Client: The target is S-adenosylmethionine decarboxylase proenzyme from Paenibacillus: MQYSTYGRHTVVDVWGVDASFLDNVDFLRLIMVNAAVKSSATVLSVIHKKFEPSGCSILVLLSESHLSIHTYPKEGFAAIDGYTCGKRVDPKIAVDYLVDILQPKKIYTKTLIRGSNEIVVLD

The starting nanobody is: EVQLVESGGGLVQPGRSLTLSCAASGSIDILDVMGWYRQAPGKQRELVAAIHYIVIKYADSVKGRFTISRDNAKNSIYLQMNSLRPEDTALYYCARGDGFRSPPDYWGQGTQVTVSS

Predicted starting complex, target first:
């Protein structure tokens, strides 16, 4: 049931991702924006930081809230989350696209329902 | 919409090489997943190779022998096939899709590759 503060928050840990994908800011920025578009979200802004010696963080501000990724190329790991308010935009669609492109060996996913008397964990 | 036209097939001896080309009408977006599939007589169509920006995926049976590449300026993708075997005989299709896990939404007509003595 939808209410004014309703939101879905999908978090994903991906392991076994090729380090060269996770260290490529231009590639990651492009697929993050495309993930948002494929979920029917509206992209407002994209911020990134490339870290030394490796890794990066990318935040995509949406009209519907956000997508983010934080990468650890040496570990083959990335932490991804998508949070969207309302029922129109499902953050899992965006996250599933990113997982498909990144080709991880292992995936751990949780979806949280937010904006009520408690945070409900699905899965 | 997108039209895909393959070329470069032919009859070759085992151990030889071929290069397949796929020309697309209109621009191929860097975000499109482009791929080569093949279908041998009596078998199901199978993935050979796919490319999305820097991500490349190969079927196990062709790893080390085949190379997919992309030339955005020519709106084309290629399949370099080295060390060809009789088992590589098939109709080879160029295809386009949205991701690696979903089926392609556009297909070429195919180009025949025959590897025999």
């Amino acid at each position: 049931m939808q209410y004014s503060t309703y939101g879905r928050h999908t978090v994903v840990d991906v392991w076994g991702v090729d380090a060269s994908f996770l260290d490529n800011v231009d590639f990651l920025r492009l697929i993050m924006v495309n993930a948002a578009v494929k979920s029917s979200a509206t992209v407002l802004s994209v911020i990134h930081k490339k870290f030394e010696p490796s890794g990066c963080s990318i935040l995509v501000l949406l009209s519907e809230s956000h997508l983010s990724i934080h990468t650890y190329p040496k570990e083959g790991f990335a932490a991804i989350d998508g949070y969207t308010c309302g029922k129109r935009v499902d953050p899992k669609i965006a996250v599933d696209y990113l997982v498909d492109i990144l080709q991880p060996k292992k995936i751990y996913t949780k979806t949280l329902i937010r904006g009520s008397n408690e945070i409900v964990v699905l899965d | 919409e997108v039209q895909l036209v393959e070329s470069g097939g032919g009859l070759v001896q085992p151990g030889r090489s071929l290069t397949l080309s796929c020309a697309a009408s209109g621009s191929i977006d860097i975000l499109d997943v482009m791929g080569w599939y093949r279908q041998a007589p009596g078998k199901q169509r199978e993935l050979v190779a796919a490319i999305h920006y820097i991500v490349i995926k190969y079927a196990d049976s062709v790893k080390g022998r085949f190379t997919i590449s992309r030339d955005n300026a020519k709106n084309s993708i290629y399949l370099q096939m080295n060390s060809l075997r009789p088992e590589d005989t098939a109709l080879y299709y160029c295809a386009r899709g949205d991701g690696f896990r979903s089926p392609p939404d556009y297909w070429g007509q195919g180009t025949q590759v025959t590897v025999s003595s």

Consultant: Every structure and binding outcome we discuss is a computed prediction, and none comes from an experiment.

Client: Numbering each chain sequentially, without an antibody scheme, what does phenylalanine in place of the binder's Ile54 do?

Consultant: The modelled interaction gets much weaker. In the parent, meaning the best design so far, Ile54 sits in the CDR2 loop and rests against the target's Phe21, Asn24 and Phe27. With phenylalanine there, the binder has no reliable predicted placement, so there are no new contacts to inspect. The rigid ring may be too bulky for that space.

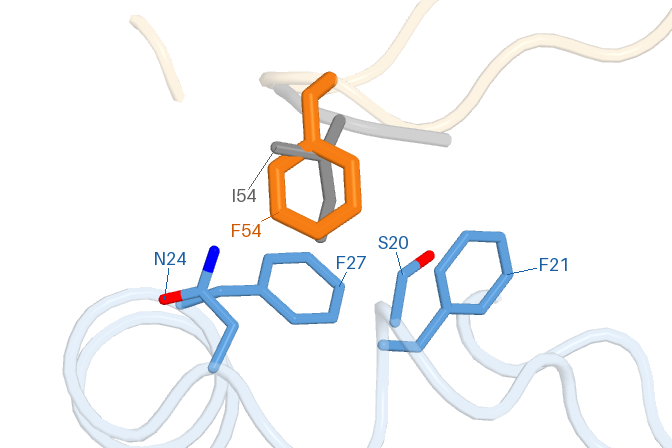
Phenylalanine in place of Ile54, with the old side chain gray, the new one orange, and target residues including Phe21, Asn24 and Phe27 blue. These views use one predicted model apiece and draw its polar contacts as dashes; the text follows the consensus of the predictions, so the two can differ.

Client: What about phenylalanine in place of Arg101, in CDR3?

Consultant: The modelled interface deteriorates sharply. The binder's Arg101 lies against the target's Asp100, forming a salt bridge and a backbone hydrogen bond with it. This candidate cannot be positioned with confidence. Phenylalanine keeps the backbone groups but has no charge, so losing the salt bridge is a likely cause.

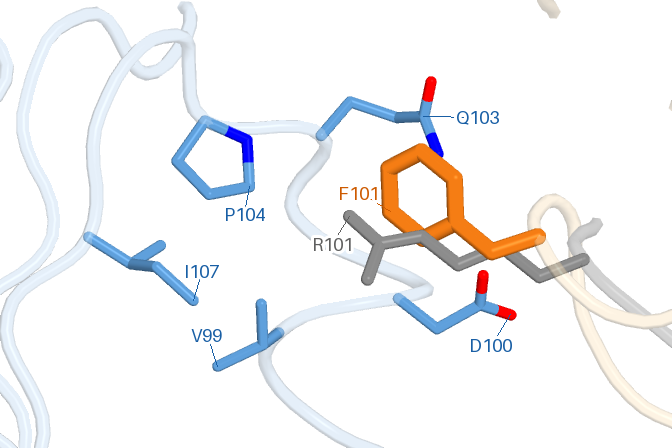
Phenylalanine in place of Arg101, near the target's Val99, Asp100 and Gln103.

Client: How does serine in place of the binder's Gly99 fare?

Consultant: It makes the modelled interaction far weaker. Gly99, also in CDR3, only grazes the target's Asp100 and Ile101, and the serine candidate has no dependable bound arrangement. Such light contacts do not explain the loss. Perhaps the loop needs a backbone shape that glycine adopts more easily than other residues.

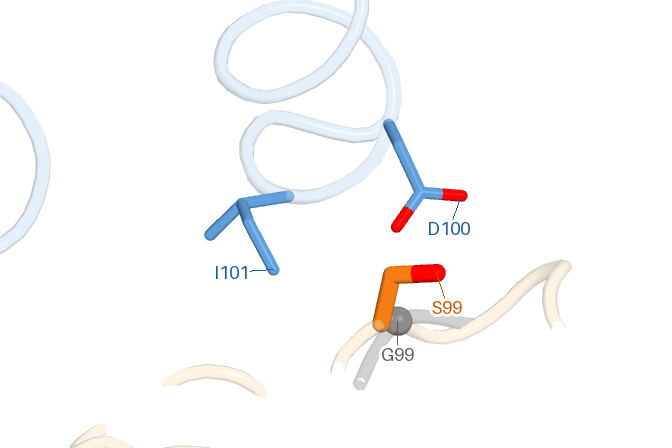
Serine in place of Gly99, beside the target's Asp100 and Ile101.

Client: And valine in place of Gly99?

Consultant: The modelled interface deteriorates relative to the parent. A nonpolar side chain could in principle build on glycine's faint contact with the target's Ile101, but no trustworthy complex emerges. Valine branches close to the backbone and may restrict the loop or crowd its surroundings.

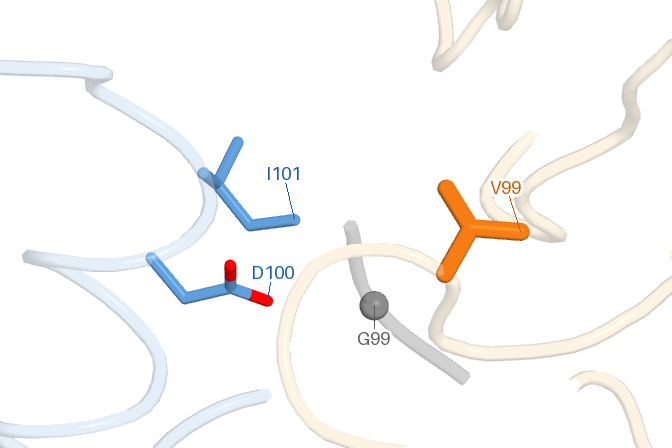
Valine in place of Gly99, laid onto the parent's pose beside the target's Asp100 and Ile101.

Client: Back in CDR2, what happens with valine in place of Ile54?

Consultant: A much weaker modelled interaction results. Valine is only one carbon shorter, yet the binder's position against the target's Phe21, Asn24 and Phe27 becomes uncertain. Since both a larger and a smaller nonpolar residue lose, I infer that isoleucine's size and shape matter here.

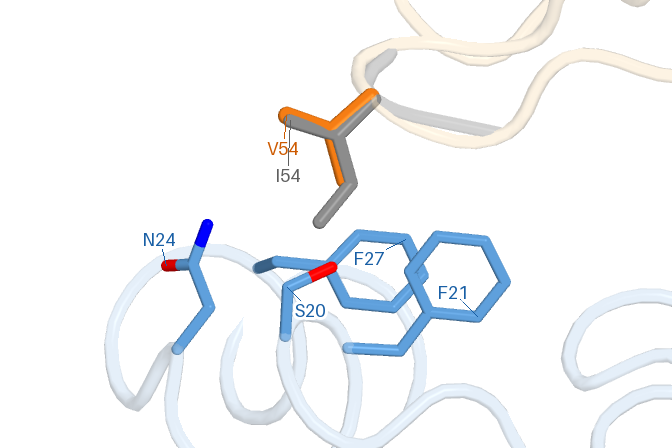
Valine in place of Ile54, with the target's Phe21, Asn24 and Phe27.

Client: What comes of methionine in place of the neighbouring Tyr53?

Consultant: The modelled interaction weakens. The parent's Tyr53 lies against Phe27 and Leu30 on a target helix, whereas the methionine candidate has no convincing placement. A flexible chain may be a poor substitute for a broad, flat ring on this nonpolar surface.

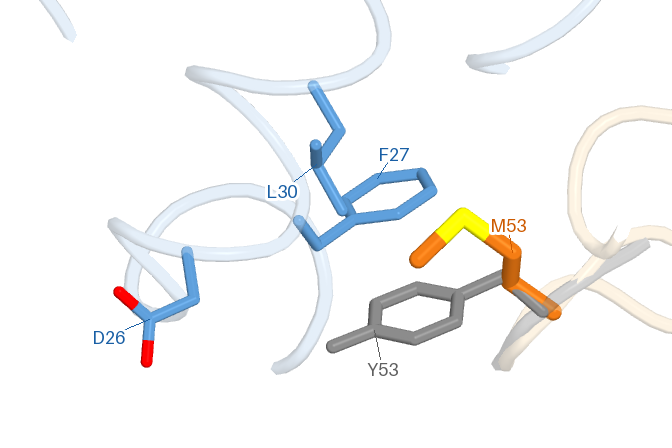
Methionine in place of Tyr53, near the target's Asp26, Phe27 and Leu30.

Client: Suppose the binder has glutamine in place of Phe100.

Consultant: Then the modelled interface deteriorates badly. Phe100 in CDR3 presses against the target's Asp100 and Ile101 and makes a backbone hydrogen bond to that aspartate. No reliable contacts can be read for glutamine. It could offer the same backbone bond, which points to the missing ring as the probable problem.

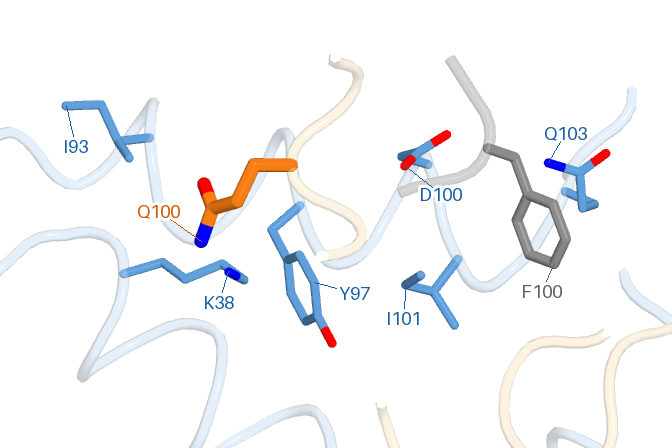
Glutamine in place of Phe100, superimposed on the parent's pose near the target's Tyr97, Asp100 and Ile101.

Client: What is the effect of lysine in place of Val55, in CDR2?

Consultant: The modelled interaction becomes far weaker. Val55 nestles against the target's Phe21 and Phe27, and with lysine the binding geometry is unresolved. Burying a charge between aromatic rings costs it contact with water, and lysine's length may add to the difficulty.

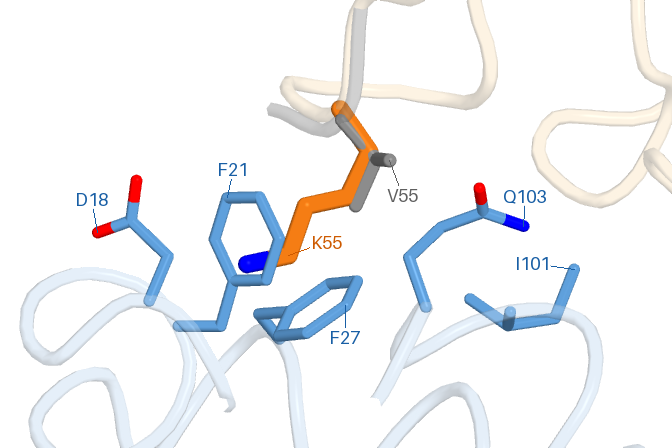
Lysine in place of Val55, laid onto the parent's pose by the target's Phe21 and Phe27.

Client: How about isoleucine in place of the binder's Tyr53?

Consultant: There is a large deterioration in the modelled interface. Tyrosine's packing against the target's Phe27 and Leu30 gives way to an uncertain complex. Nonpolar character alone seems insufficient, possibly because isoleucine lacks the ring's reach and flat face.

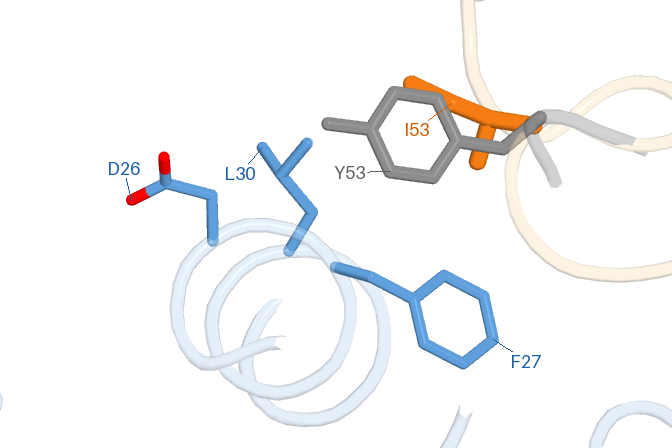
Isoleucine in place of Tyr53, overlaid on the parent's pose with the target's Asp26, Phe27 and Leu30.

Client: And leucine in place of Tyr53?

Consultant: This also leaves the modelled interaction much weaker. Leucine branches farther from the backbone than isoleucine, but still yields no credible fit on the target's Phe27 and Leu30. Together with methionine, these mutations suggest a preference for tyrosine's ring, though they do not separate the ring from its hydroxyl.

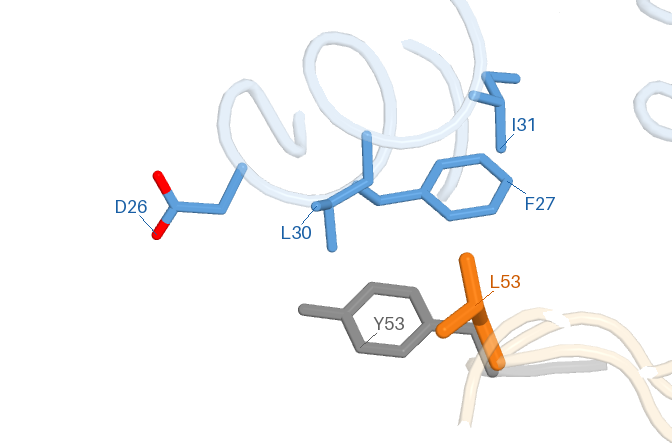
Leucine in place of Tyr53, near the target's Phe27, Leu30 and Ile31.

Client: What does histidine in place of the binder's Gly99 give?

Consultant: The modelled interface deteriorates markedly. Where glycine just brushes the target's Asp100 and Ile101, histidine needs room for a whole ring, and the binder's placement is again doubtful. Serine, valine and histidine all lose, and the losses do not follow size, so glycine's backbone freedom may matter more than space alone.

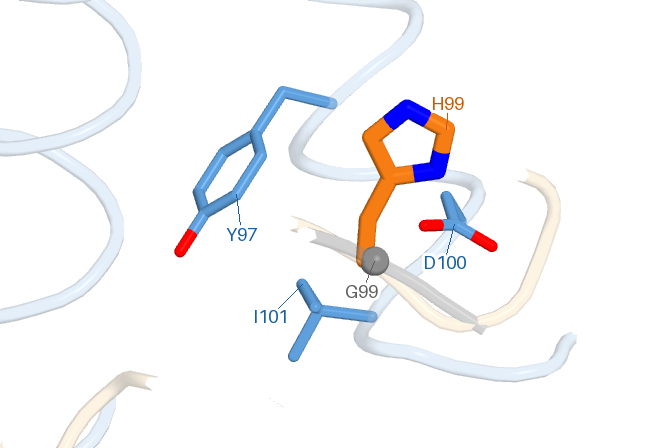
Histidine in place of Gly99, set onto the parent's pose near the target's Tyr97, Asp100 and Ile101.

Client: What about glutamine in place of Asp98, in the same loop?

Consultant: The modelled interaction gets stronger. Asp98 touches the target's Lys38 and forms a salt bridge with it, while Gln98 makes a hydrogen bond to that lysine instead. The binder's Phe100 also gains contact with the target's Gln103. Surface salt bridges often contribute little because water competes for both charges, and a neutral residue may let CDR3 settle better near the target's acidic Asp100. This candidate becomes the parent.

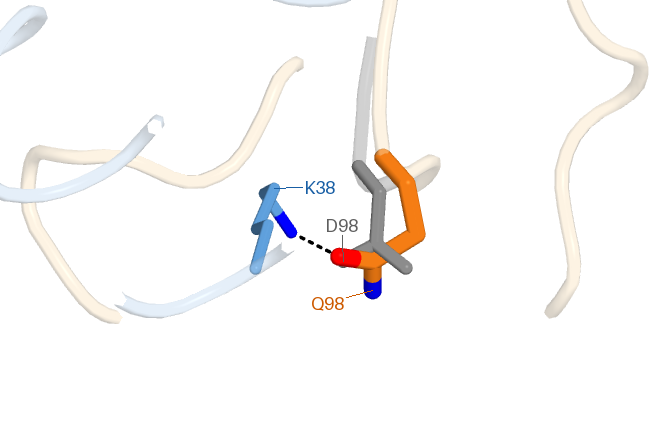
Glutamine in place of Asp98, beside the target's Lys38.

Client: With Gln98 carried forward, how does leucine in place of Tyr53 behave?

Consultant: The modelled interaction is weaker than the new parent's. This time the contacts can be read, and Leu53 meets the target's Phe27 and Leu30, just as tyrosine does. The partners alone therefore do not explain the loss. Leucine plausibly covers them less well, and Tyr53 stays.

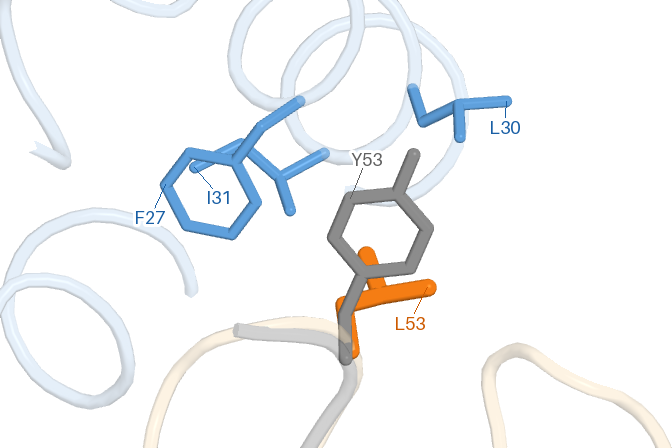
Leucine in place of Tyr53, with the target's Phe27, Leu30 and Ile31.

Client: What happens with arginine in place of His52, in CDR2?

Consultant: The modelled interface improves greatly. His52 leans on the target's Ile101, and Arg52 keeps that contact while adding a salt bridge to the target's Asp100. Arginine seems suited to both jobs, with a long stem for the nonpolar residue and a positive tip for the acid.

Other contacts shift too. The binder's Leu31 now reaches the target's Ile31, and the binder's Lys57 touches and hydrogen bonds to the target's Gln103. Meanwhile, Ile54 loses contact with the target's Asn24, and Gln98 gives up its hydrogen bond to the target's Lys38. The gain may thus reflect a wider adjustment as well as the new charge pair. The parent now carries both Arg52 and Gln98.

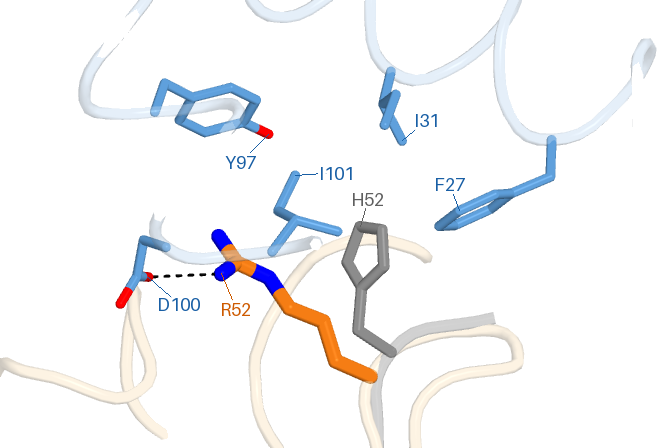
Arginine in place of His52, near the target's Tyr97, Asp100 and Ile101.

Client: In CDR1, what does tyrosine in place of Leu31 do?

Consultant: It weakens the modelled interaction. The binder's Leu31 fits against the target's Leu30, Ile31 and Asn34, and tyrosine keeps Leu30 and Asn34 but loses Ile31. Elsewhere, Arg52 gains contact with the target's Tyr97, while Tyr53 reaches the target's Ile31 and hydrogen bonds to its Asn34. Added contacts evidently do not guarantee improvement. The larger ring may sit less comfortably on the helix, and the parent keeps Leu31.

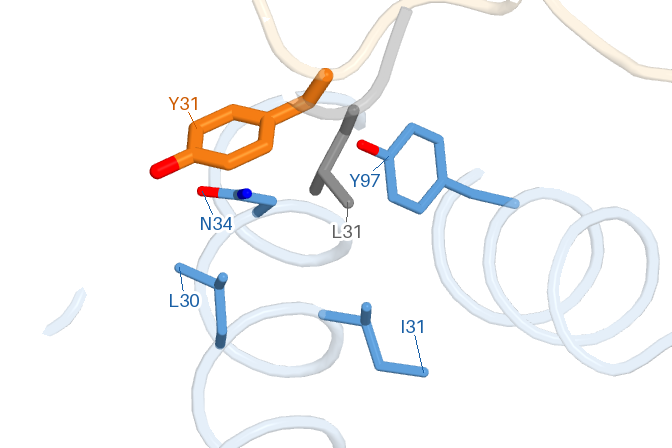
Tyrosine in place of the binder's Leu31, with the target's Leu30, Ile31, Asn34 and Tyr97.

Client: And valine in place of Ile54 on this parent?

Consultant: The modelled interface deteriorates. Both residues touch the target's Phe21 and Phe27, so no lost partner accounts for it. Valine probably fills the space beside those rings less completely, which would also fit its loss in the starting nanobody. Ile54 is retained.

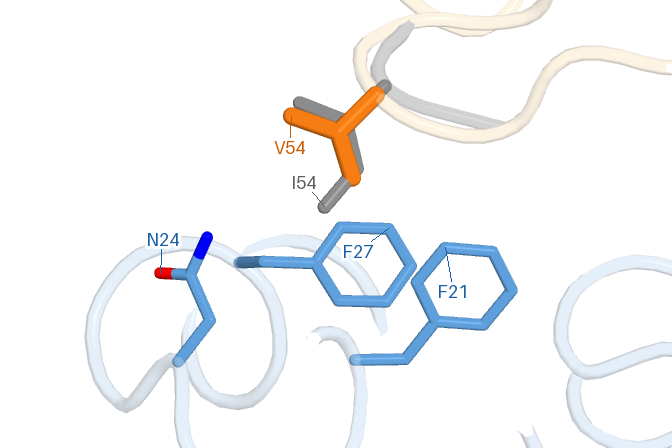
Valine in place of Ile54, beside the target's Phe21, Asn24 and Phe27.

Client: Which design comes out best overall?

Consultant: The one with arginine in place of His52 and glutamine in place of Asp98: EVQLVESGGGLVQPGRSLTLSCAASGSIDILDVMGWYRQAPGKQRELVAAIRYIVIKYADSVKGRFTISRDNAKNSIYLQMNSLRPEDTALYYCARGQGFRSPPDYWGQGTQVTVSS

Its modelled interaction is far stronger than the starting nanobody's, although confidence in the predicted interface is only moderate.

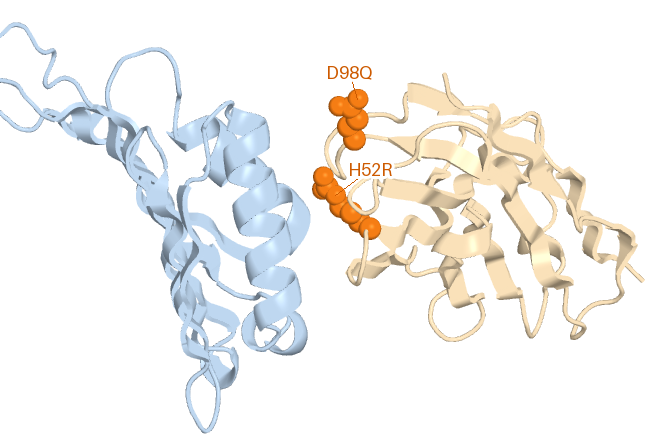
The whole final complex, with the target pale blue, the binder pale orange, and the changed side chains, Arg52 and Gln98, as orange spheres.

Client: So what does this target want from a binder?

Consultant: The predictions favor closely fitted nonpolar side chains on the target's helical patch of Phe21, Phe27, Leu30 and Ile31. The binder supplies leucine at 31, tyrosine at 53, isoleucine at 54 and valine at 55.

They also favor positive charge around the target's Asp100. The binder's Arg52 and Arg101 both form salt bridges to it, and Arg101 also hydrogen bonds to the backbone of the target's Asp96. The binder's aromatic Phe100 lies against the target's Asp100 and Gln103, and its Lys57 hydrogen bonds to that glutamine. At binder position 98, glutamine is preferred to aspartate, though its bond to the target's Lys38 is absent from the final model.

On the binder, the predictions argue against replacing Gly99, trading Tyr53 for an aliphatic chain, resizing Ile54, putting tyrosine at 31 or lysine at 55, and giving up the ring of Phe100 or the charge of Arg101.